The target is a bacterial S1 motif domain-containing protein, possibly a single domain of it.

Target sequence: MSSEEMNKRSIEEEPENVEFSEGDEVQIKVDQFTDLGIKAIINNKYYGLVYNNDIYKDLEIGDETTAYIKKIRDDNRIDLSLRKIGYGRIEDAKEKILKTLKNEGGFLALNDNSSPEEIKEKLEMSKGSFKKAIGGLYKERIIDITDKGIKIK

Starting minibinder: NLTPEEEKQIKKLVEGTYGALSEELLKILESEAGKKLFEKYLAEKRKRIAEEHPEDSEAYKNRMNGVKNARRAVERALKKYREERAKKGNQ

Here is the predicted structure of the unmutated complex.
Amino acid sequence: MSSEEMNKRSIEEEPENVEFSEGDEVQIKVDQFTDLGIKAIINNKYYGLVYNNDIYKDLEIGDETTAYIKKIRDDNRIDLSLRKIGYGRIEDAKEKILKTLKNEGGFLALNDNSSPEEIKEKLEMSKGSFKKAIGGLYKERIIDITDKGIKIK
Amino acid sequence: NLTPEEEKQIKKLVEGTYGALSEELLKILESEAGKKLFEKYLAEKRKRIAEEHPEDSEAYKNRMNGVKNARRAVERALKKYREERAKKGNQ
């Protein structure tokens, strides 16, 4: 058995214990493309998956890049993100909301209580991302949030 | 016209897990027949995804993006292949 075959056999797909937690920064090497996304090697020790939906830049086999632990599943499989958890996606959501507000005359009939379906249809984002983004925009004094909707201040 | 083995290689690319694309496969994909068959198999895969997964599901979105990413990866690999060939032709 070659050294390369032995090294790959040491990479754990479902590790029982890892030295990191959700949100932690790790180094990955792209190993394979699969139907679900990129299968990558984390810290030369574990396999993880970057889903197709989370691939925003071109990557090739053997590329090394920084990634973040998105989730450690109940079966111990590891999901990865190419973006820092939470922060970068919130800023993208803020920008989309402001662009839509400007296009709609400074008002949207959406708020914290709007259904996920209404939010997805109007803004193409999750309700969680929407709520975090409007909270941030409100704290920054860029928008008002009312029971009838959100508007530019 | 493609041989049955060449057709099988394209099908395996569309349906499987893959690493770097071989020069042999890239030659096939560069041909008019290979490109047409590749696009045909991608279209068939999109149809199966639609049949197996609700259109508003995360599984549908993820697998459709996988098809898009596979096409993009082939395009990048073909571009690199043609550039490498052009460099050798200038020697």

Every structure and every effect on binding described here was predicted by computation, not measured.

The first design changed the binder's glutamate 55 to proline and asparagine 69 to leucine. Glu55, in a loop, had no lasting contact with the target, while Asn69, on helix 4, grazed the target's Asn52 and Ile55. Predicted binding was improved, and this design became the template for further swaps. Leu69 settled against both residues, and the binder's Asn65 moved its hydrogen bond from the target's Asn53 to the Asn52 backbone. Pro55 stayed clear, so better nonpolar packing is the likelier cause, though proline may have stiffened its loop.

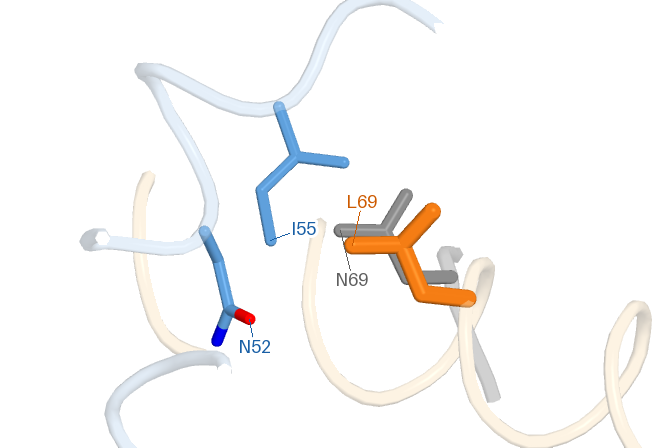
Asparagine 69 to leucine beside the target's Asn52 and Ile55, with the old side chain gray, the new one orange and target residues blue. Only one of the repeated predictions is pictured each time, with dashes for its possible hydrogen bonds; the text goes by what most predictions agree on, which may be fewer bonds.

Next came glutamate 39 to aspartate and asparagine 62 to aspartate. Glu39, on helix 3, had no regular partner on the target. Asn62, on helix 4, hydrogen-bonded to the backbone of the target's Leu36, Asn52 and Asn53 and rested against Tyr51. The predicted effect was strongly negative. Asp39 remained out of contact, while Asp62 lost Leu36 and Tyr51. Aspartate lacks the amide that lets asparagine donate hydrogen bonds, and its charge is probably costly in so enclosed a spot.

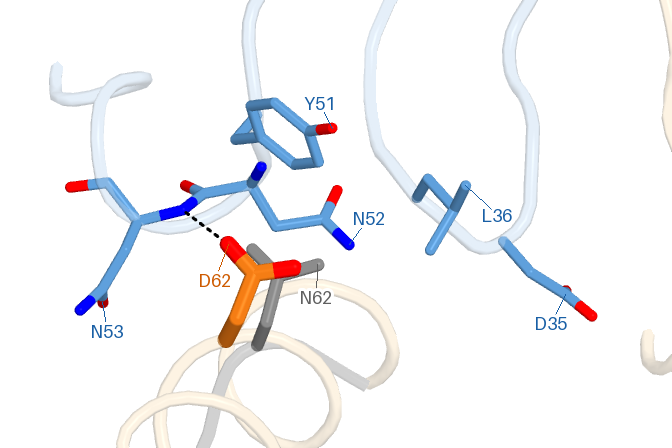
Asparagine 62 to aspartate among the target's Leu36, Tyr51, Asn52 and Asn53.

Another design combined glycine 19 to aspartate with arginine 72 to tyrosine. Gly19, in a loop, skimmed the target's Asp31, Gln32 and Ile61, and Arg72, on helix 4, formed a salt bridge with its Asp58. The pair came out far behind in the prediction. Tyr72 lay against Asp58 but could not pair with its charge, and Asp19 brought a negative charge near Asp31. Either could account for the loss.

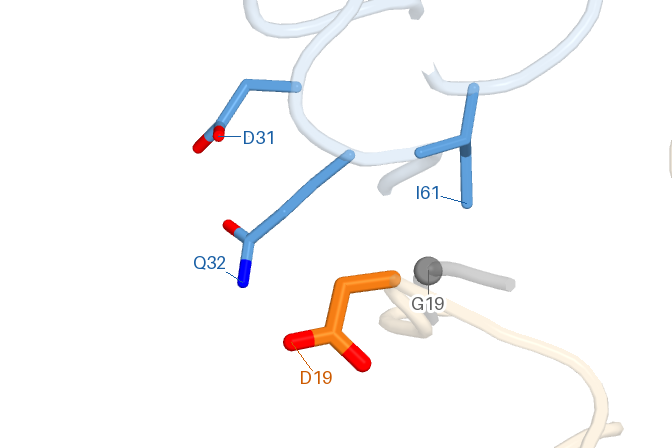
Glycine 19 to aspartate near the target's Asp31, Gln32 and Ile61.

Farther along helix 4, the swaps were arginine 76 to leucine and lysine 80 to leucine. Arg76 had formed salt bridges with the target's Asp58 and Glu60 and a hydrogen bond to its Leu59 backbone, and Lys80 had also paired with Glu60. Predicted binding was reduced. Leu76 leaned on Glu60 and Leu80 hardly reached it, suggesting that nonpolar contact was a poor substitute for charge on this acidic loop.

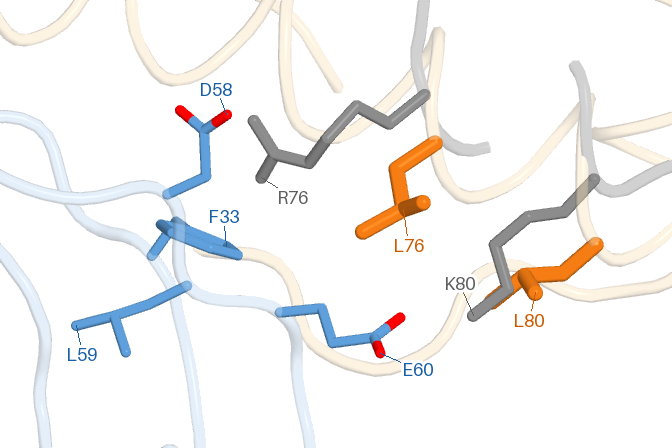
Arginine 76 to leucine and lysine 80 to leucine, facing the target's Asp58, Leu59 and Glu60.

Two acidic side chains were then shortened, glutamate 15 to aspartate on helix 1 and glutamate 58 to aspartate on helix 4. They had brushed the target's Asp35 and Asn53, respectively. Predicted binding was essentially unchanged, and the template stayed. The aspartates kept the same faint contacts, as might be expected at the rim of an interface.

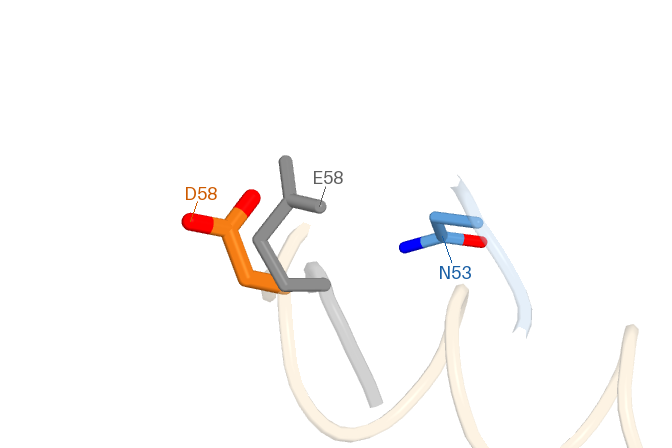
The binder's glutamate 58 to aspartate, beside the target's Asn53.

Arginine 63 to glutamine was tried with lysine 80 to glutamate. Arg63, on helix 4, lightly touched the target's Asp35 and Leu36, while Lys80 had its salt bridge to Glu60. The predicted effect was large and negative, and the binder could no longer be placed reliably. Repulsion between Glu80 and the target's Glu60 is a plausible cause, though removing a positive charge near Asp35 may have added to it.

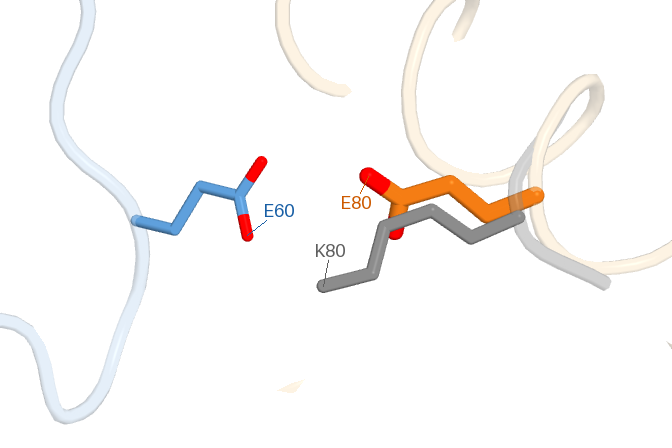
Lysine 80 to glutamate, with the target's Glu60.

The following design carried alanine 20 to arginine and arginine 76 to glutamine. Ala20, in a loop, just reached the target's Ile61, whereas Arg76 engaged Asp58, Leu59 and Glu60. It came out behind in the prediction. Arg20 made only glancing contact with Ile61. Gln76 hydrogen-bonded to Asp58, but the salt bridges and the Leu59 bond were gone, which probably explains the decline.

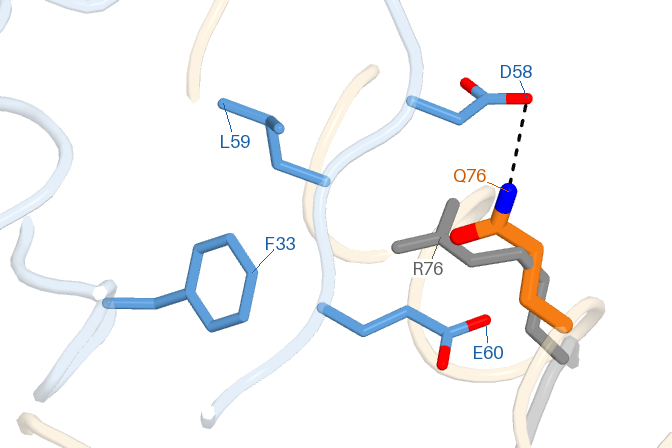
Arginine 76 to glutamine, facing the target's Asp58, Leu59 and Glu60.

Glycine 19 to asparagine was paired with asparagine 62 to isoleucine. The glycine had lain close to the target's Asp31, Gln32 and Ile61, and the asparagine had bonded to the backbone of Leu36, Asn52 and Asn53. Predicted binding was sharply reduced. Asn19 rested on Gln32, and Ile62 fitted against Leu36, Tyr51 and Asn53, keeping only its main-chain hydrogen bond to Asn52. Isoleucine likely left target backbone groups without partners, although losing glycine's flexibility could also have mattered.

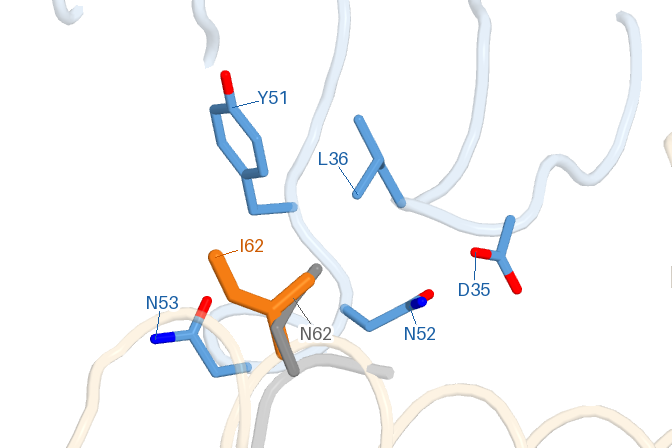
Asparagine 62 to isoleucine among the target's Leu36, Tyr51, Asn52 and Asn53.

Asparagine 62 to aspartate returned, now with leucine 69 to glutamine. Both original residues touched the target's Asn52, with Asn62 bonding to the surrounding backbone and Leu69 also covering Ile55. This design fell far behind in the prediction and gave no trustworthy binding arrangement. Presumably the loss of a hydrogen-bond donor and of a nonpolar contact weakened the same patch.

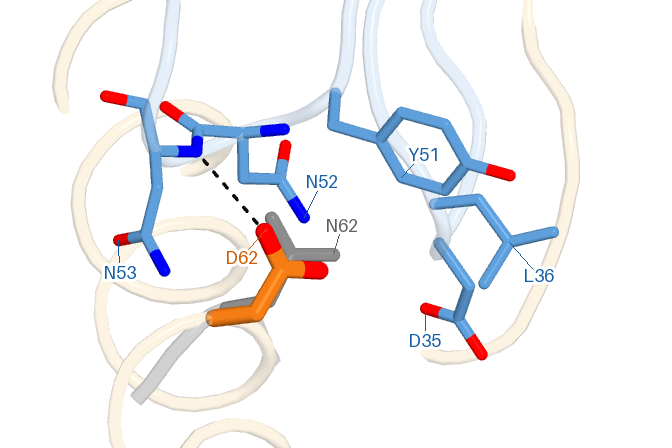
Asparagine 62 to aspartate, with the target's Leu36, Tyr51, Asn52 and Asn53.

Arginine 72 to glutamate and arginine 76 to glutamine altered the side chains that paired with the target's Asp58, the latter also with Glu60. The effect on predicted binding was strongly negative, and the binder's position became uncertain. An acid and a neutral amide in place of the arginines would be expected to turn attraction to this loop into repulsion.

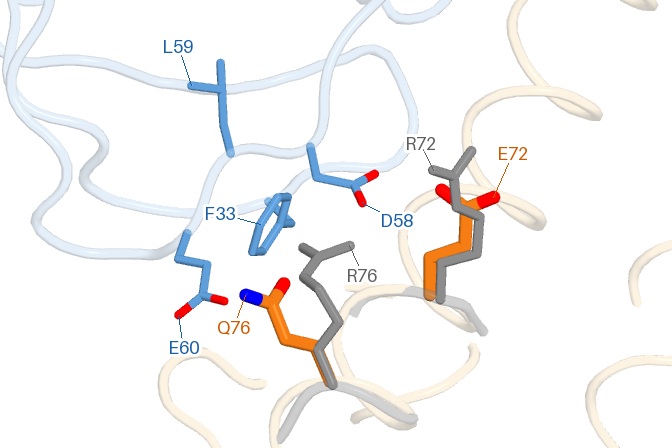
Arginine 72 to glutamate and arginine 76 to glutamine, with the target's Asp58, Leu59 and Glu60.

The next swaps were glutamate 15 to leucine and glutamate 58 to arginine, at binder positions in slight contact with the target's Asp35 and Asn53. The predicted effect was neutral, so the template was kept. Leu15 had no persistent contact, and Arg58 came near the like charge of the target's Lys70. Both positions seemed tolerant, unless opposing effects cancelled.

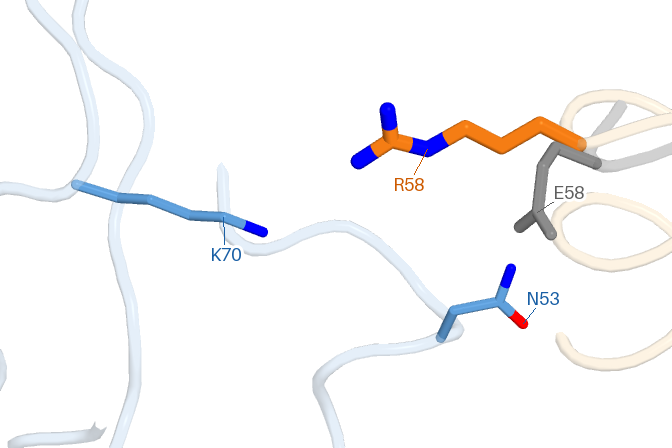
The binder's glutamate 58 to arginine, near the target's Asn53 and Lys70.

On helix 4, lysine 61 to tyrosine accompanied leucine 69 to glutamate. Lys61 grazed the target's Asn53, and Leu69 sat against its Asn52 and Ile55. Predicted binding was reduced. Tyr61 added no firm contact, Glu69 kept Ile55 but lost Asn52, and the binder's Asn65 returned its hydrogen bond to Asn53. A carboxylate was probably a poorer neighbour for Ile55 than leucine had been.

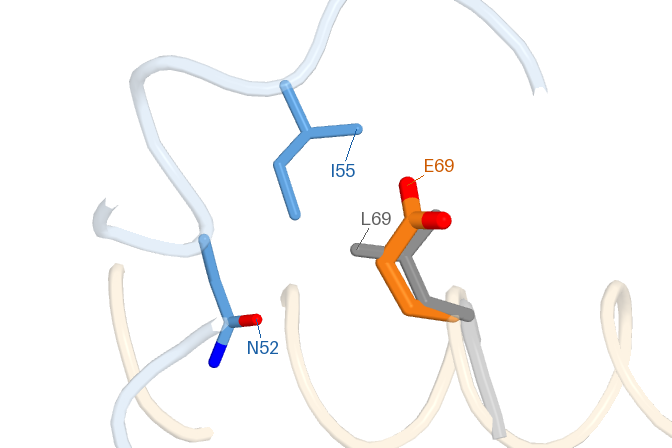
Leucine 69 to glutamate beside the target's Asn52 and Ile55.

Asparagine 62 to aspartate was also combined with arginine 76 to glutamate. Asn62 had held the target's backbone at Leu36, Asn52 and Asn53, and Arg76 had bridged Asp58 and Glu60. In the prediction the design came out far behind, with no dependable placement on the target. The new acids likely disturbed separate anchors, one by removing a donor and the other by opposing like charges.

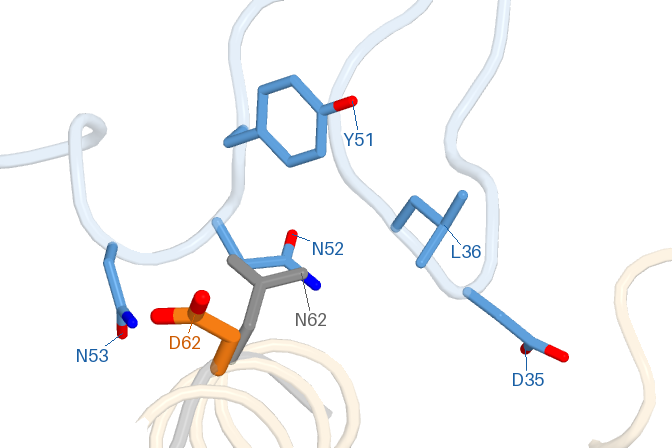
Asparagine 62 to aspartate, shown with the target's Leu36, Tyr51, Asn52 and Asn53.

Another helix 4 design introduced arginine 63 to phenylalanine and alanine 73 to arginine. Arg63 had only brushed the target's Asp35 and Leu36, while Ala73 lay against its Phe33. The predicted effect was positive, and this became the template. Phe63 made close contact with Asp35 and Leu36. Arg73 kept the Phe33 contact and took over the salt bridge to Glu60 from the binder's Lys80. The ring's broad nonpolar face and the added charge may both have helped.

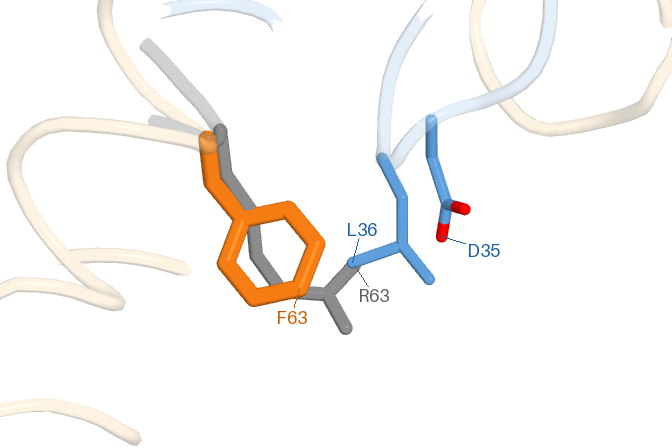
Arginine 63 to phenylalanine beside the target's Asp35 and Leu36.

Glutamate 15 to asparagine was then joined with alanine 20 to arginine. Glu15 skimmed the target's Asp35, and Ala20 now rested on its Ile61. This design came out ahead in the prediction and replaced the template. Asn15 remained peripheral, but Arg20 lay along Ile61 and hydrogen-bonded to its backbone, while the binder's Arg72 drew closer to the target's Asp58. Given the earlier tolerance at position 15, Arg20 is the likelier contributor. Its previous appearance had lacked this bond and coincided with the loss of Arg76.

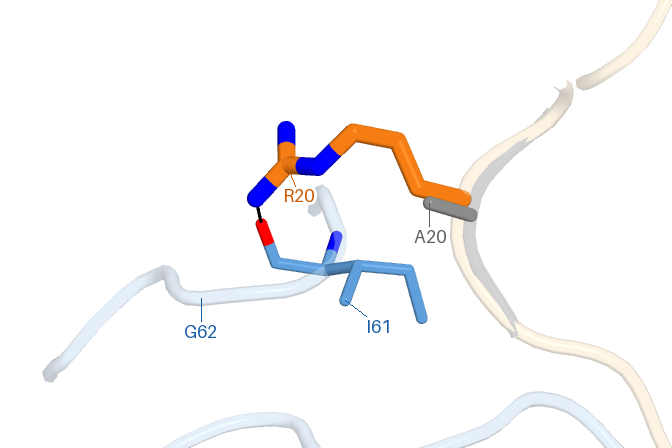
Alanine 20 to arginine beside the target's Ile61 and Gly62.

From this template came phenylalanine 63 to leucine and lysine 80 to isoleucine. Phe63 covered the target's Asp35 and Leu36, and Lys80 was again paired with Glu60. Predicted binding was reduced. Leu63 lost Leu36, Ile80 made no lasting contact, and the binder's Arg72 loosened against the target's Asp58. Arg73 picked up Glu60 and Arg76 bonded to the Leu59 backbone, but apparently this did not compensate.

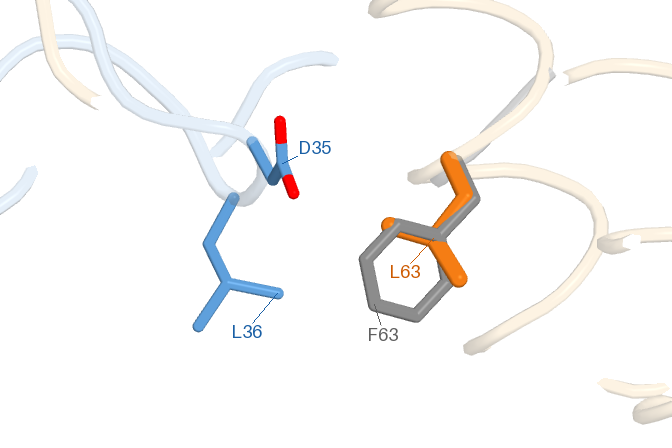
Phenylalanine 63 to leucine beside the target's Asp35 and Leu36.

Asparagine 62 to phenylalanine went in with leucine 69 to valine. Asn62 had supplied its hydrogen bonds to the target's backbone, and Leu69 its contact with Asn52 and Ile55. The predicted effect was severely negative, leaving the binding arrangement unresolved. A bulky ring without a donor probably could not stand in for asparagine, and valine may have been too short to reach its neighbours.

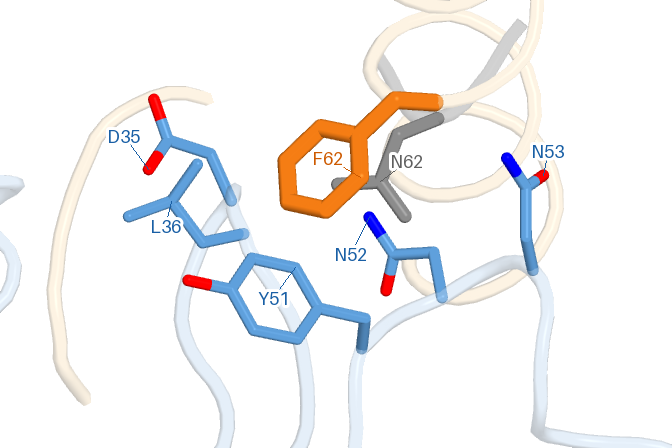
Asparagine 62 to phenylalanine, with the target's Leu36, Tyr51, Asn52 and Asn53.

Phenylalanine 63 to valine was tested with leucine 69 to methionine. The old residues lay against the target's Asp35 and Leu36 and its Asn52 and Ile55, respectively. The design came out behind in the prediction. Met69 kept both contacts, but Val63 scarcely reached its partners, and the binder's Asn65 and Arg72 lost some packing against the target. The smaller side chain at 63 is the more evident explanation.

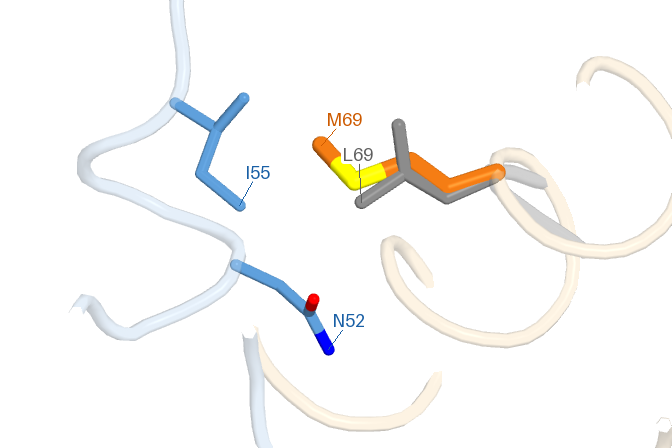
Leucine 69 to methionine beside the target's Asn52 and Ile55.

The best design overall carried Asn15, Arg20, Pro55, Phe63, Leu69 and Arg73. Its predicted binding was greatly improved over the start, and its interface was modelled with confidence.

Final sequence: NLTPEEEKQIKKLVNGTYGRLSEELLKILESEAGKKLFEKYLAEKRKRIAEEHPPDSEAYKNFMNGVKLARRRVERALKKYREERAKKGNQ

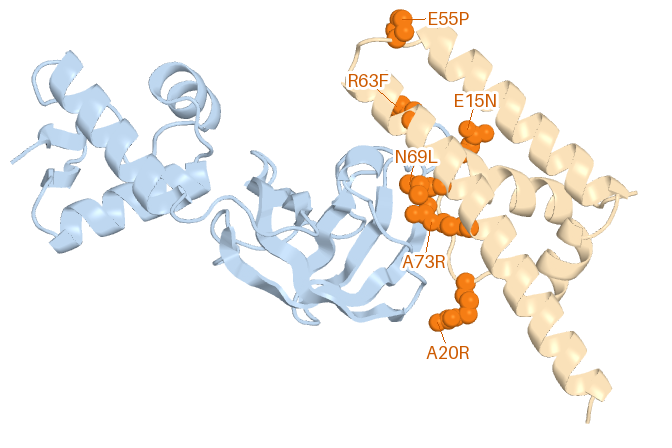
The final complex, with the target pale blue, the binder pale orange and the side chains that differ from the start as orange spheres.

For this target, the predictions favor a binder whose helix 4 offers three kinds of chemistry, although the swaps came in pairs and individual roles are inferred. Position 62 calls for asparagine, a small neutral amide that bonds to the target's backbone at Leu36, Asn52 and Asn53. Beside it, large nonpolar side chains are preferred, with phenylalanine at 63 over the target's Leu36 and leucine at 69 against its Ile55. Farther along, arginines at 72, 73 and 76 and lysine at 80 complement the target's acidic Asp58 and Glu60.

Outside that helix, the predictions favor glycine at binder position 19 and arginine at 20, reaching the target's Ile61. The binder's Thr17, Tyr18 and Lys45, never varied, contacted the target's stretch from Gln32 to Asp35, while binder positions 15 and 58 appeared permissive. The changes to avoid are replacing Asn62, shrinking Phe63, making position 69 polar, and neutralizing or reversing the positive charges that face the target's acidic loop.